Substitutions in a minibinder against a Rhodanobacteraceae lumazine-binding protein

Target, the lumazine-binding protein: MLKRTIATACLLLAAPAAFAADEDKAVLAPFQAFLAGMAKYDQAAMRATVQPEGSVALLRKDKVVRNTLAGFIEHIKPGKDAIEERIYEPLVRIDDNLAIIWARYDFRLNGKVVHCGTDLVHLVKMDGKWVIAGIADNSRDDCPAG

Starting minibinder, 85 residues: MKATPEQRELLEEFLDEILDNYDELYEELSPDEAQFALIFYMTGNEKVPFEYFENASPELRERLLERARKVREKKKKEEEEEEEE

Predicted structure:
Amino acid sequence: MLKRTIATACLLLAAPAAFAADEDKAVLAPFQAFLAGMAKYDQAAMRATVQPEGSVALLRKDKVVRNTLAGFIEHIKPGKDAIEERIYEPLVRIDDNLAIIWARYDFRLNGKVVHCGTDLVHLVKMDGKWVIAGIADNSRDDCPAG
Amino acid sequence: MKATPEQRELLEEFLDEILDNYDELYEELSPDEAQFALIFYMTGNEKVPFEYFENASPELRERLLERARKVREKKKKEEEEEEEE
């Protein structure tokens, strides 16, 4: 027989913590899907996570390489090499319909870490959905062994 | 197979053009050339594409060198046309 009058109070106490963690995960999800799409060379999956007119700013050598997100994705066409970017210890900040992700990353070529840096991602919430509006990163060659 | 000094200079010029003009350059690349360019575009570290080149098949190495020569020649023609104007 169901005689747990305390169960309702336990659910209420857990809900605030679960809701906060869920919103951080909701912000992370489009960027994780973007990176997973890139690893599969799946341009359609990547396009589904971004505003196409959003910005890309990559710090490479002594330059800032700029593109739109649509332009960046256009160049992720099927290739023979396994590419993968993994992120670590992401920090998420959210204010209403605006969010950022700050995360260390490494980039792997055929299973080997060949580069690393920090990802800076900004997102906007549109029609109840978090969408990437911009990606910036830097890059270093003094990476932990993969 | 290690790049010769001349081949290294050609490849360095090609790598610079990848960063400067990726969108325009990419449209001219074969799939294998595009993969090489993407790897550099994603890393920005010349060490990575040089190791990739040196571990590539002889056929791919020659294709990349030929592309690098075409990029050098195209840039040379563009500079000549600008001077004539």
């Amino acid at each position: 027989m169901l005689k747990r009058t305390i169960a309702t109070a336990c659910l209420l106490l857990a809900a605030p913590a679960a809701f906060a963690a869920d919103e951080d995960k909701a912000v992370l999800a489009p960027f994780q899907a973007f990176l997973a799409g890139m690893a599969k060379y799946d341009q359609a999956a990547m396009r589904a996570t971004v505003q196409p007119e959003g910005s890309v700013a990559l710090l490479r050598k002594d330059k800032v390489v700029r593109n739109t997100l649509a332009g960046f994705i256009e160049h992720i066409k099927p290739g023979k090499d396994a590419i993968e970017e993994r992120i670590y210890e992401p920090l998420v900040r959210i204010d209403d319909n605006l969010a950022i992700i700050w995360a260390r990353y490494d980039f792997r070529l055929n299973g080997k870490v060949v580069h690393c840096g920090t990802d800076l991602v900004h997102l906007v919430k549109m029609d109840g959905k978090w969408v990437i509006a911009g990606i910036a990163d830097n890059s270093r060659d003094d990476c932990p062994a993969g | 197979m290690k790049a010769t000094p001349e081949q290294r200079e050609l490849l360095e010029e090609f790598l610079d053009e990848i960063l400067d003009n990726y969108d325009e350059l990419y449209e001219e690349l074969s799939p294998d050339e595009a993969q090489f360019a993407l790897i550099f575009y994603m890393t920005g570290n010349e060490k990575v594409p040089f190791e990739y080149f040196e571990n590539a098949s002889p056929e791919l190495r020659e294709r990349l060198l030929e592309r690098a020569r075409k990029v050098r020649e195209k840039k040379k023609k563009e500079e000549e046309e600008e001077e004539e104007e």

The site combined a basic stretch of the target (R60, K61, K63), a largely hydrophobic patch (V65, F72, I76, F107, L109), and a polar edge running from H75 through K77 to D81. Binder helix 1 lay against the basic stretch and H75, helix 2 covered the patch, and helix 3 reached target V114 and D81. All structures and outcomes here were computed rather than measured, with each effect judged by comparing predicted interfaces.

With Q35K in place at step 1, the binder was predicted to fall far short of the starting design. Binder Q35, in helix 2, had hydrogen-bonded to target Y41 and D81 and rested against G79. The lysine variant could not be placed reliably on the target, so a positive charge near D81 was apparently no replacement for the amide.

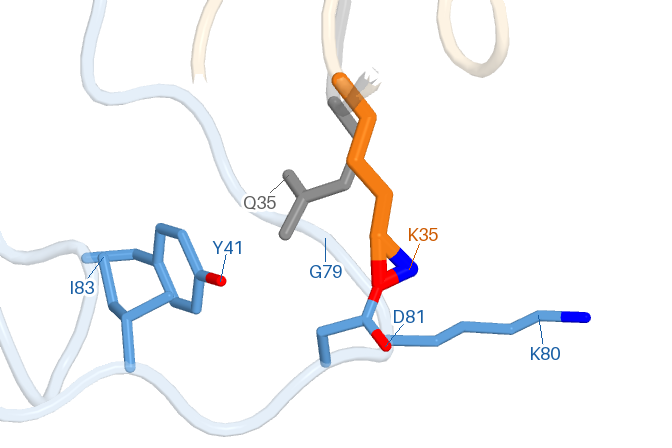
Q35K beside target Y41, G79 and D81, with the old side chain gray, the new one orange and target residues blue. These views use one predicted model apiece and draw its polar contacts as dashes; the text goes by what most predictions agree on, which may be fewer bonds.

In the Y26E/Q35I variant of step 2, predicted recognition was far poorer than at the start. Binder Y26, in helix 1, had lain against target H75 and K77, but the variant had no dependable bound arrangement. Isoleucine cannot make the hydrogen bonds of Q35, although this step alone could not apportion the loss.

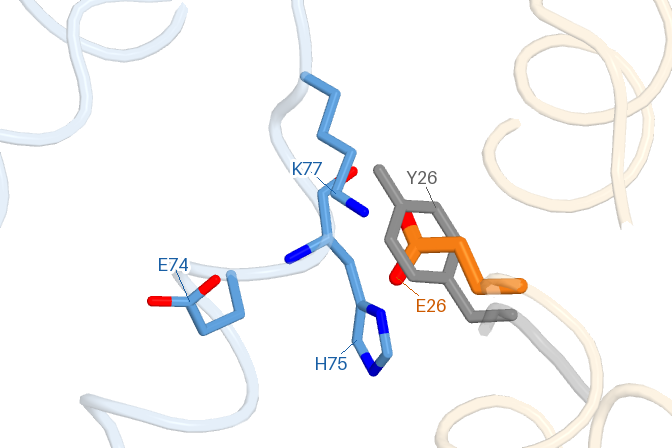
Y26E near target E74, H75 and K77.

Step 3 examined Y26T, which diminished modelled binding. Threonine made no lasting contact, probably being too short to reach target H75 and K77. Hydrogen bonds from binder D23 to target N67 and from the binder T43 backbone to target H115 also disappeared.

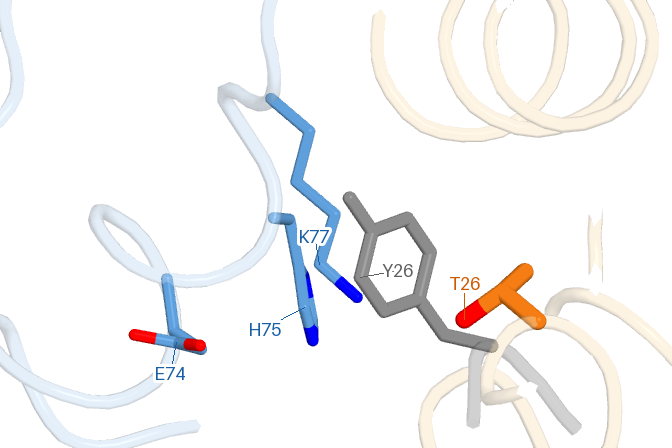
Y26T with target E74, H75 and K77.

With Y26E alone at step 4, the binder was predicted to outbind the start, and it became the working design. Glutamate kept the packing on target H75, hydrogen-bonded to it and formed a salt bridge with K77, while the binder M42 backbone gained a hydrogen bond to target H115. An acid plausibly suited this histidine and lysine edge. The result also pointed to Q35I as the liability in step 2.

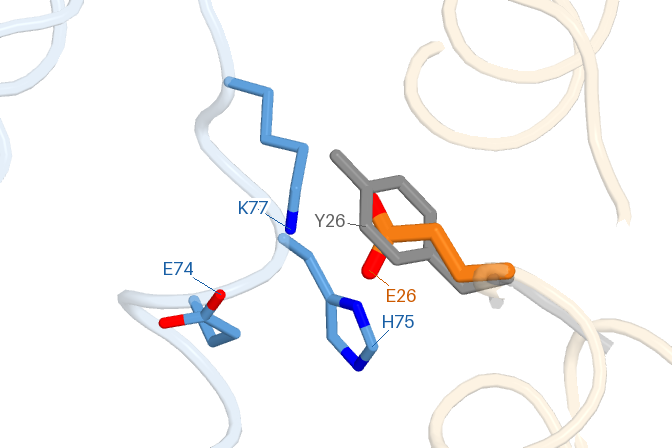
Y26E alongside target E74, H75 and K77.

In the P49M variant of step 5, computed recognition improved over the working design, and the substitution was kept. Neither proline nor methionine at this helix 3 position held a steady contact with the target, so the contacts did not explain the gain.

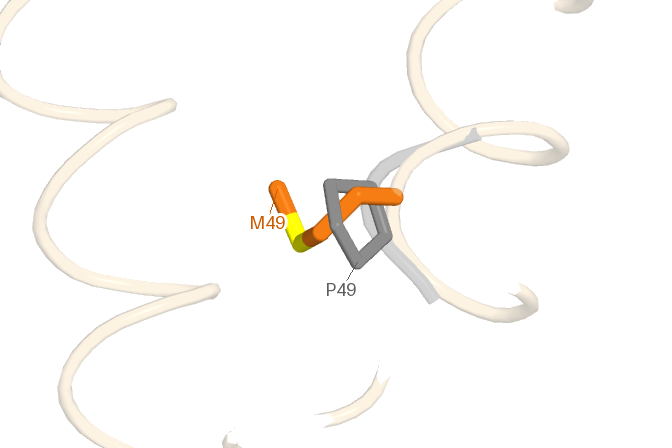
P49M, with no target residue close enough to draw.

Step 6 examined E79D, which left predicted binding essentially unaffected and was not kept. Both acids, in binder helix 4, stayed off the interface.

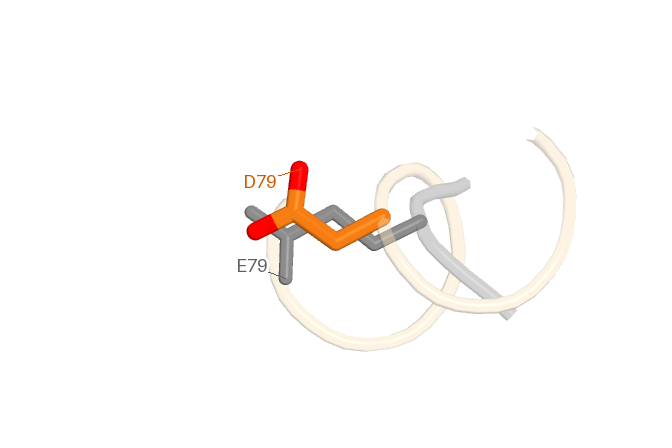
E79D, with no target residue nearby.

With Y22M in place at step 7, the binder was expected to outbind the working design, and the substitution was carried forward. This helix 1 methionine leaned on target H75 as tyrosine had. Binder Y41 meanwhile lost its packing on target L58 and gained a hydrogen bond to N67, so the more flexible side chain may have let its surroundings settle differently.

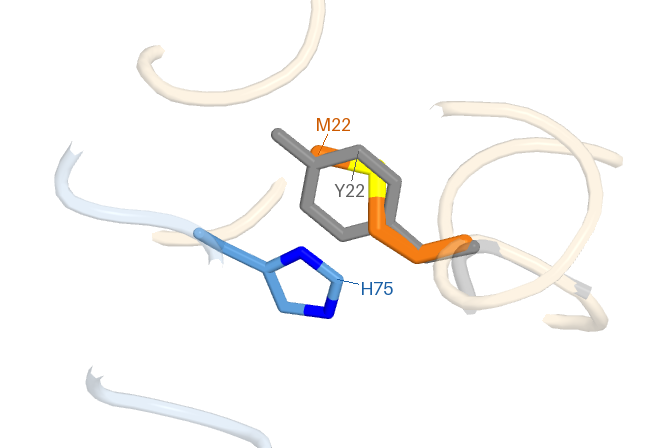
Y22M next to target H75.

In the L19G/M22Y variant of step 8, modelled recognition was far poorer than in the working design. Binder L19, in helix 1, had nestled against target R60, K63 and V65, whereas glycine only grazed K63. The restored Y22 still met target H75, but binder D16 lost its salt bridge to target K61, and the binder Y41 backbone its hydrogen bond to target R60. Glycine probably left a gap and loosened the helix, though the pair also undid the previous gain.

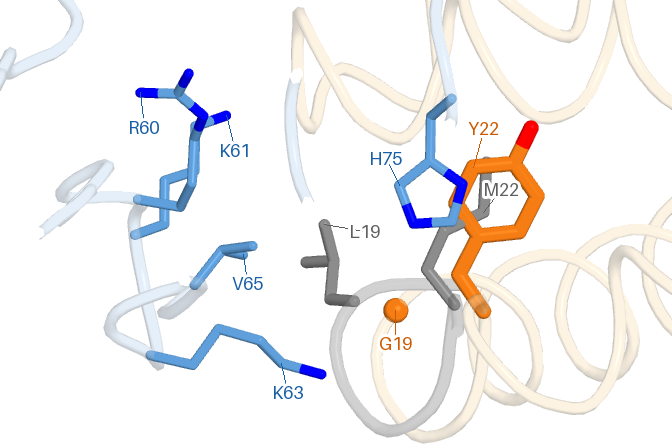
L19G/M22Y with target R60, K63, V65 and H75.

Step 9 examined D16Y/E46D, which made little difference to computed binding and was set aside. In helix 1, Y16 exchanged the salt bridge with target K61 for packing on K61 and K63 and a hydrogen bond to D62. In helix 3, D46 kept the glutamate's salt bridge to target K61 without its packing. Gains and losses may have cancelled.

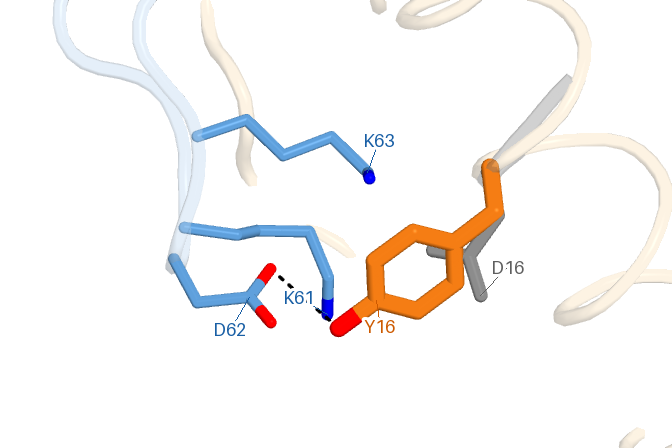
D16Y beside target K61, D62 and K63.

With P31G in place at step 10, the binder was predicted to roughly match the working design, which stayed as it was. Neither residue at this helix 2 position engaged the target consistently.

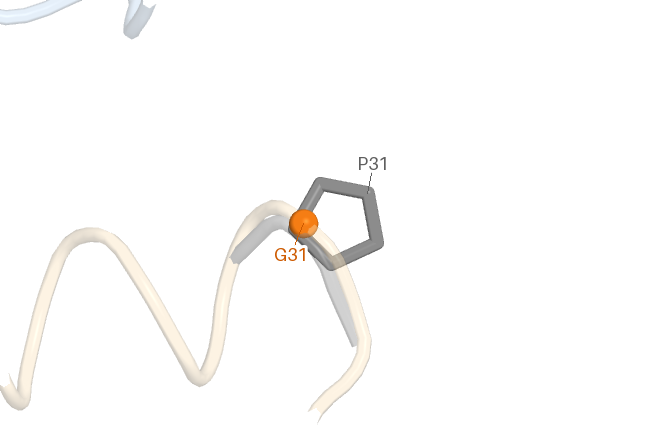
P31G, with no target residue in drawing range.

In the D16Y variant of step 11, predicted recognition was about equal to that of the working design, and D16 was retained. Tyrosine lay along target K61 and K63, suggesting that a ring against the lysine chains could stand in for the salt bridge to K61.

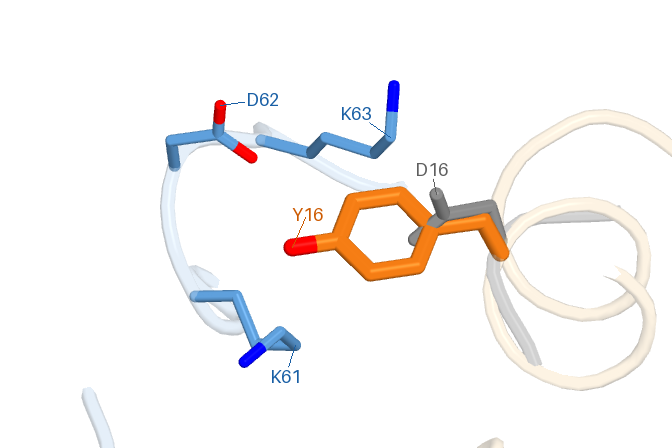
D16Y near target K61, D62 and K63.

Step 12 examined E26A, which left modelled binding about the same and was not adopted. Alanine only brushed target H75, giving up the hydrogen bond there and the salt bridge to K77. Those bonds therefore seemed dispensable in a design now carrying M22 and M49. The contacts did not explain why alanine was tolerated when threonine had done poorly earlier.

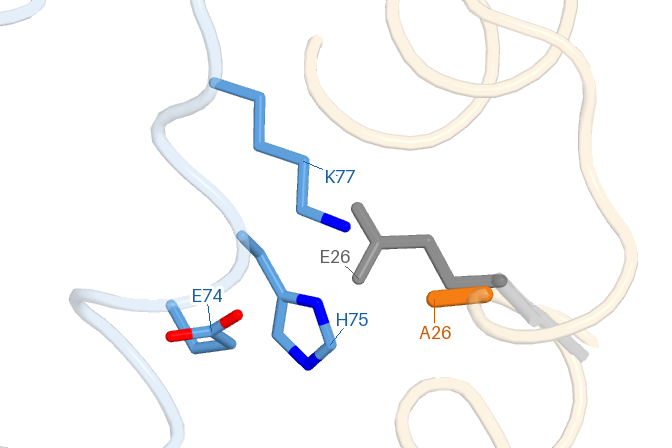
E26A with target E74, H75 and K77.

With Q35Y in place at step 13, the binder was predicted to underperform the working design by a wide margin. Tyrosine still hydrogen-bonded to target Y41 and D81, and added packing on that Y41. However, binder E26, M42 and Y52 lost their packing on target K77, M38 and D81, respectively. The ring was perhaps too bulky to fit without displacing other parts of the interface.

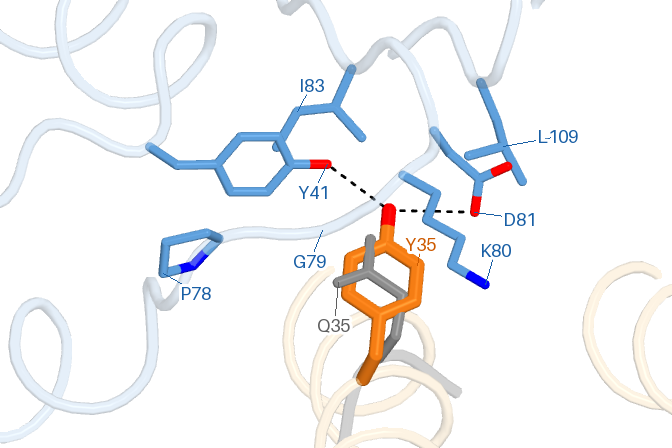
Q35Y among target Y41, G79, D81 and L109.

In the D32E variant of step 14, computed recognition was level with the working design, so D32 stayed. Aspartate at this helix 2 position had no persistent contact, and the longer glutamate only skimmed target K80.

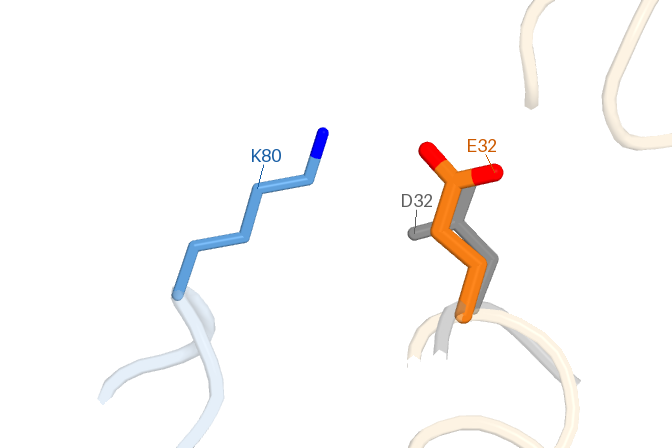
D32E near target K80.

Step 15 examined L19M/F40M, which enhanced predicted binding, and both substitutions joined the working design. M19 kept leucine's contacts with target R60, K63 and V65, while M40 in helix 2 gave up a glancing contact with K61. The salt bridge from binder D16 moved from target K61 to K63, and target R60 gained a backbone hydrogen bond from binder T43 while losing that from binder Y41. The binder may have reseated along the basic stretch, but neither substitution was tested alone.

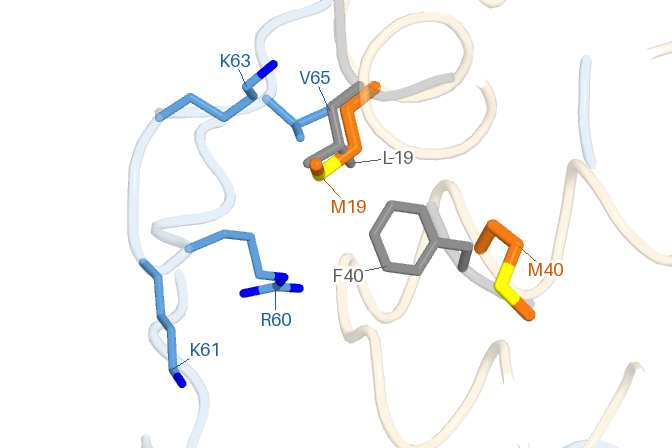
L19M/F40M with target R60, K61, K63 and V65.

With D23A in place at step 16, the binder was expected to perform much like the working design, which kept D23. This helix 1 position lost its hydrogen bonds to target N67 and H75, while binder Q35 gained one to the backbone of target K80. The aspartate's bonds were apparently either minor or compensated.

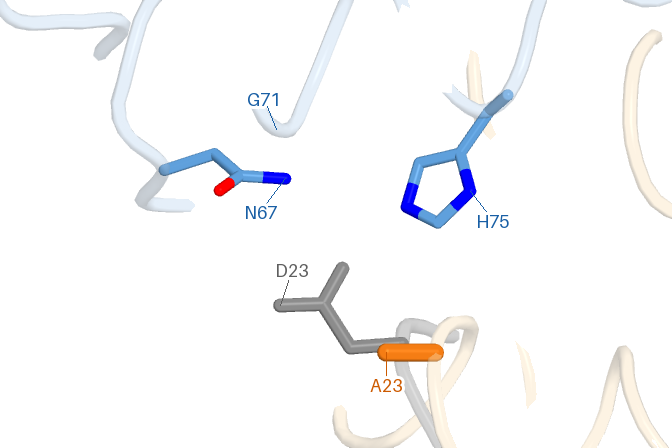
D23A beside target N67, G71 and H75.

In the E26K/L38F variant of step 17, modelled recognition was far poorer than in the working design. K26 paired with target E74 in place of K77, and F38 in helix 2 added target F72 to leucine's contacts with H75 and I76. Binder Q35 shifted its hydrogen bonding with target D81 to the loop backbone, and binder I39 came away from target L109. Either the charge reversal or the larger ring could have disturbed the fit.

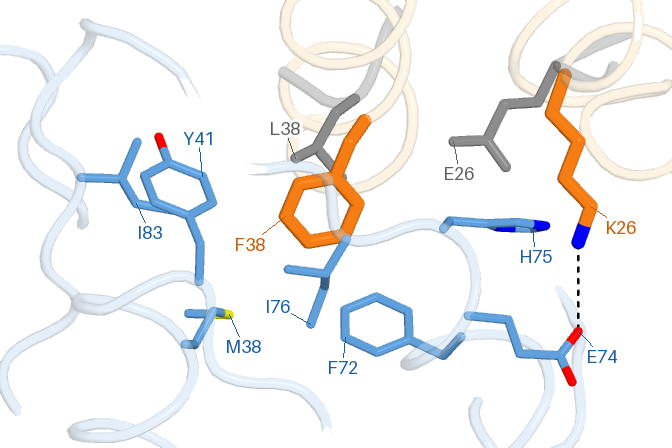
E26K/L38F with target F72, E74, H75 and I76.

Step 18 examined D23L/Q35M, which diminished predicted binding. L23 rested on target H75 and M35 on target Y41, G79 and D81, but the hydrogen bonds of both original side chains were gone. Since D23A had been tolerated, losing the glutamine seemed the likelier cause, although a cost from leucine was not excluded.

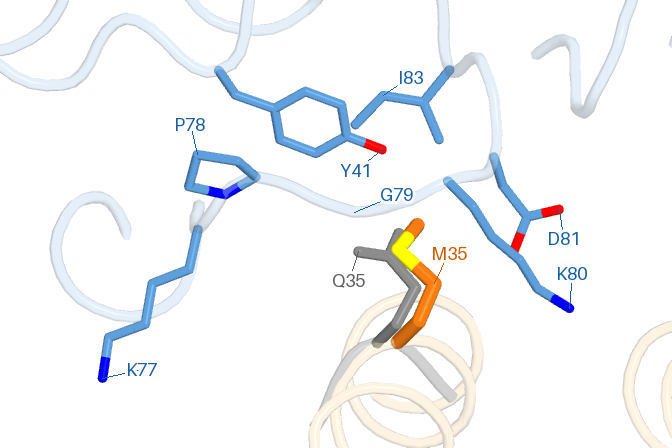
Q35M near target Y41, G79 and D81.

The best design came from step 15, carried L19M/Y22M/Y26E/F40M/P49M, and was predicted to bind far better than the start, with a confidently modelled interface.

Final sequence: MKATPEQRELLEEFLDEIMDNMDELEEELSPDEAQFALIMYMTGNEKVMFEYFENASPELRERLLERARKVREKKKKEEEEEEEE

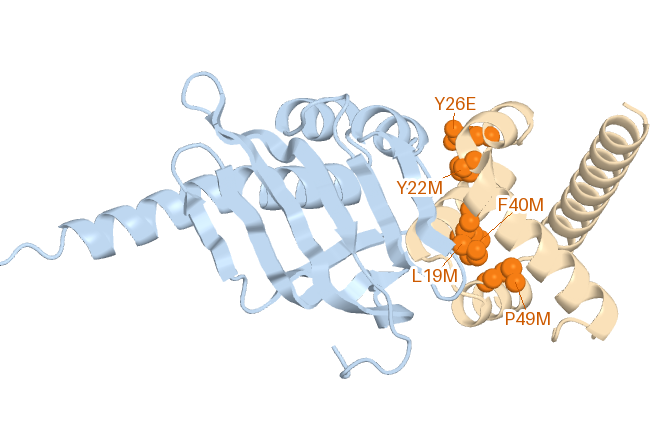
The final complex, with the target pale blue, the binder pale orange and side chains that differ from the start as orange spheres.

Overall, the predictions favored a binder with a hydrophobic helix 2 face and a closely fitted polar residue beside it. Binder L38, I39, Y41, M42 and T43 covered target I76, L109, V65, F72 and F107, with backbone hydrogen bonds to R60, though none of these binder positions was varied alone. Position 35 favored glutamine against target Y41 and D81, as every variant carrying lysine, isoleucine, tyrosine or methionine there fared worse.

On helix 1, the predictions favored flexible hydrophobic side chains at 19 and 22, against target V65 and H75, and glutamate over tyrosine or threonine at 26, although alanine later served about as well. The acids at binder 16 and 23 were replaceable. Methionine at 49 helped without a steady target contact, while methionine at 40 was tested only together with M19. Beyond replacing Q35, the changes to avoid were Y26T, stripping the side chain from 19 while restoring Y22, and combining lysine at 26 with phenylalanine at 38.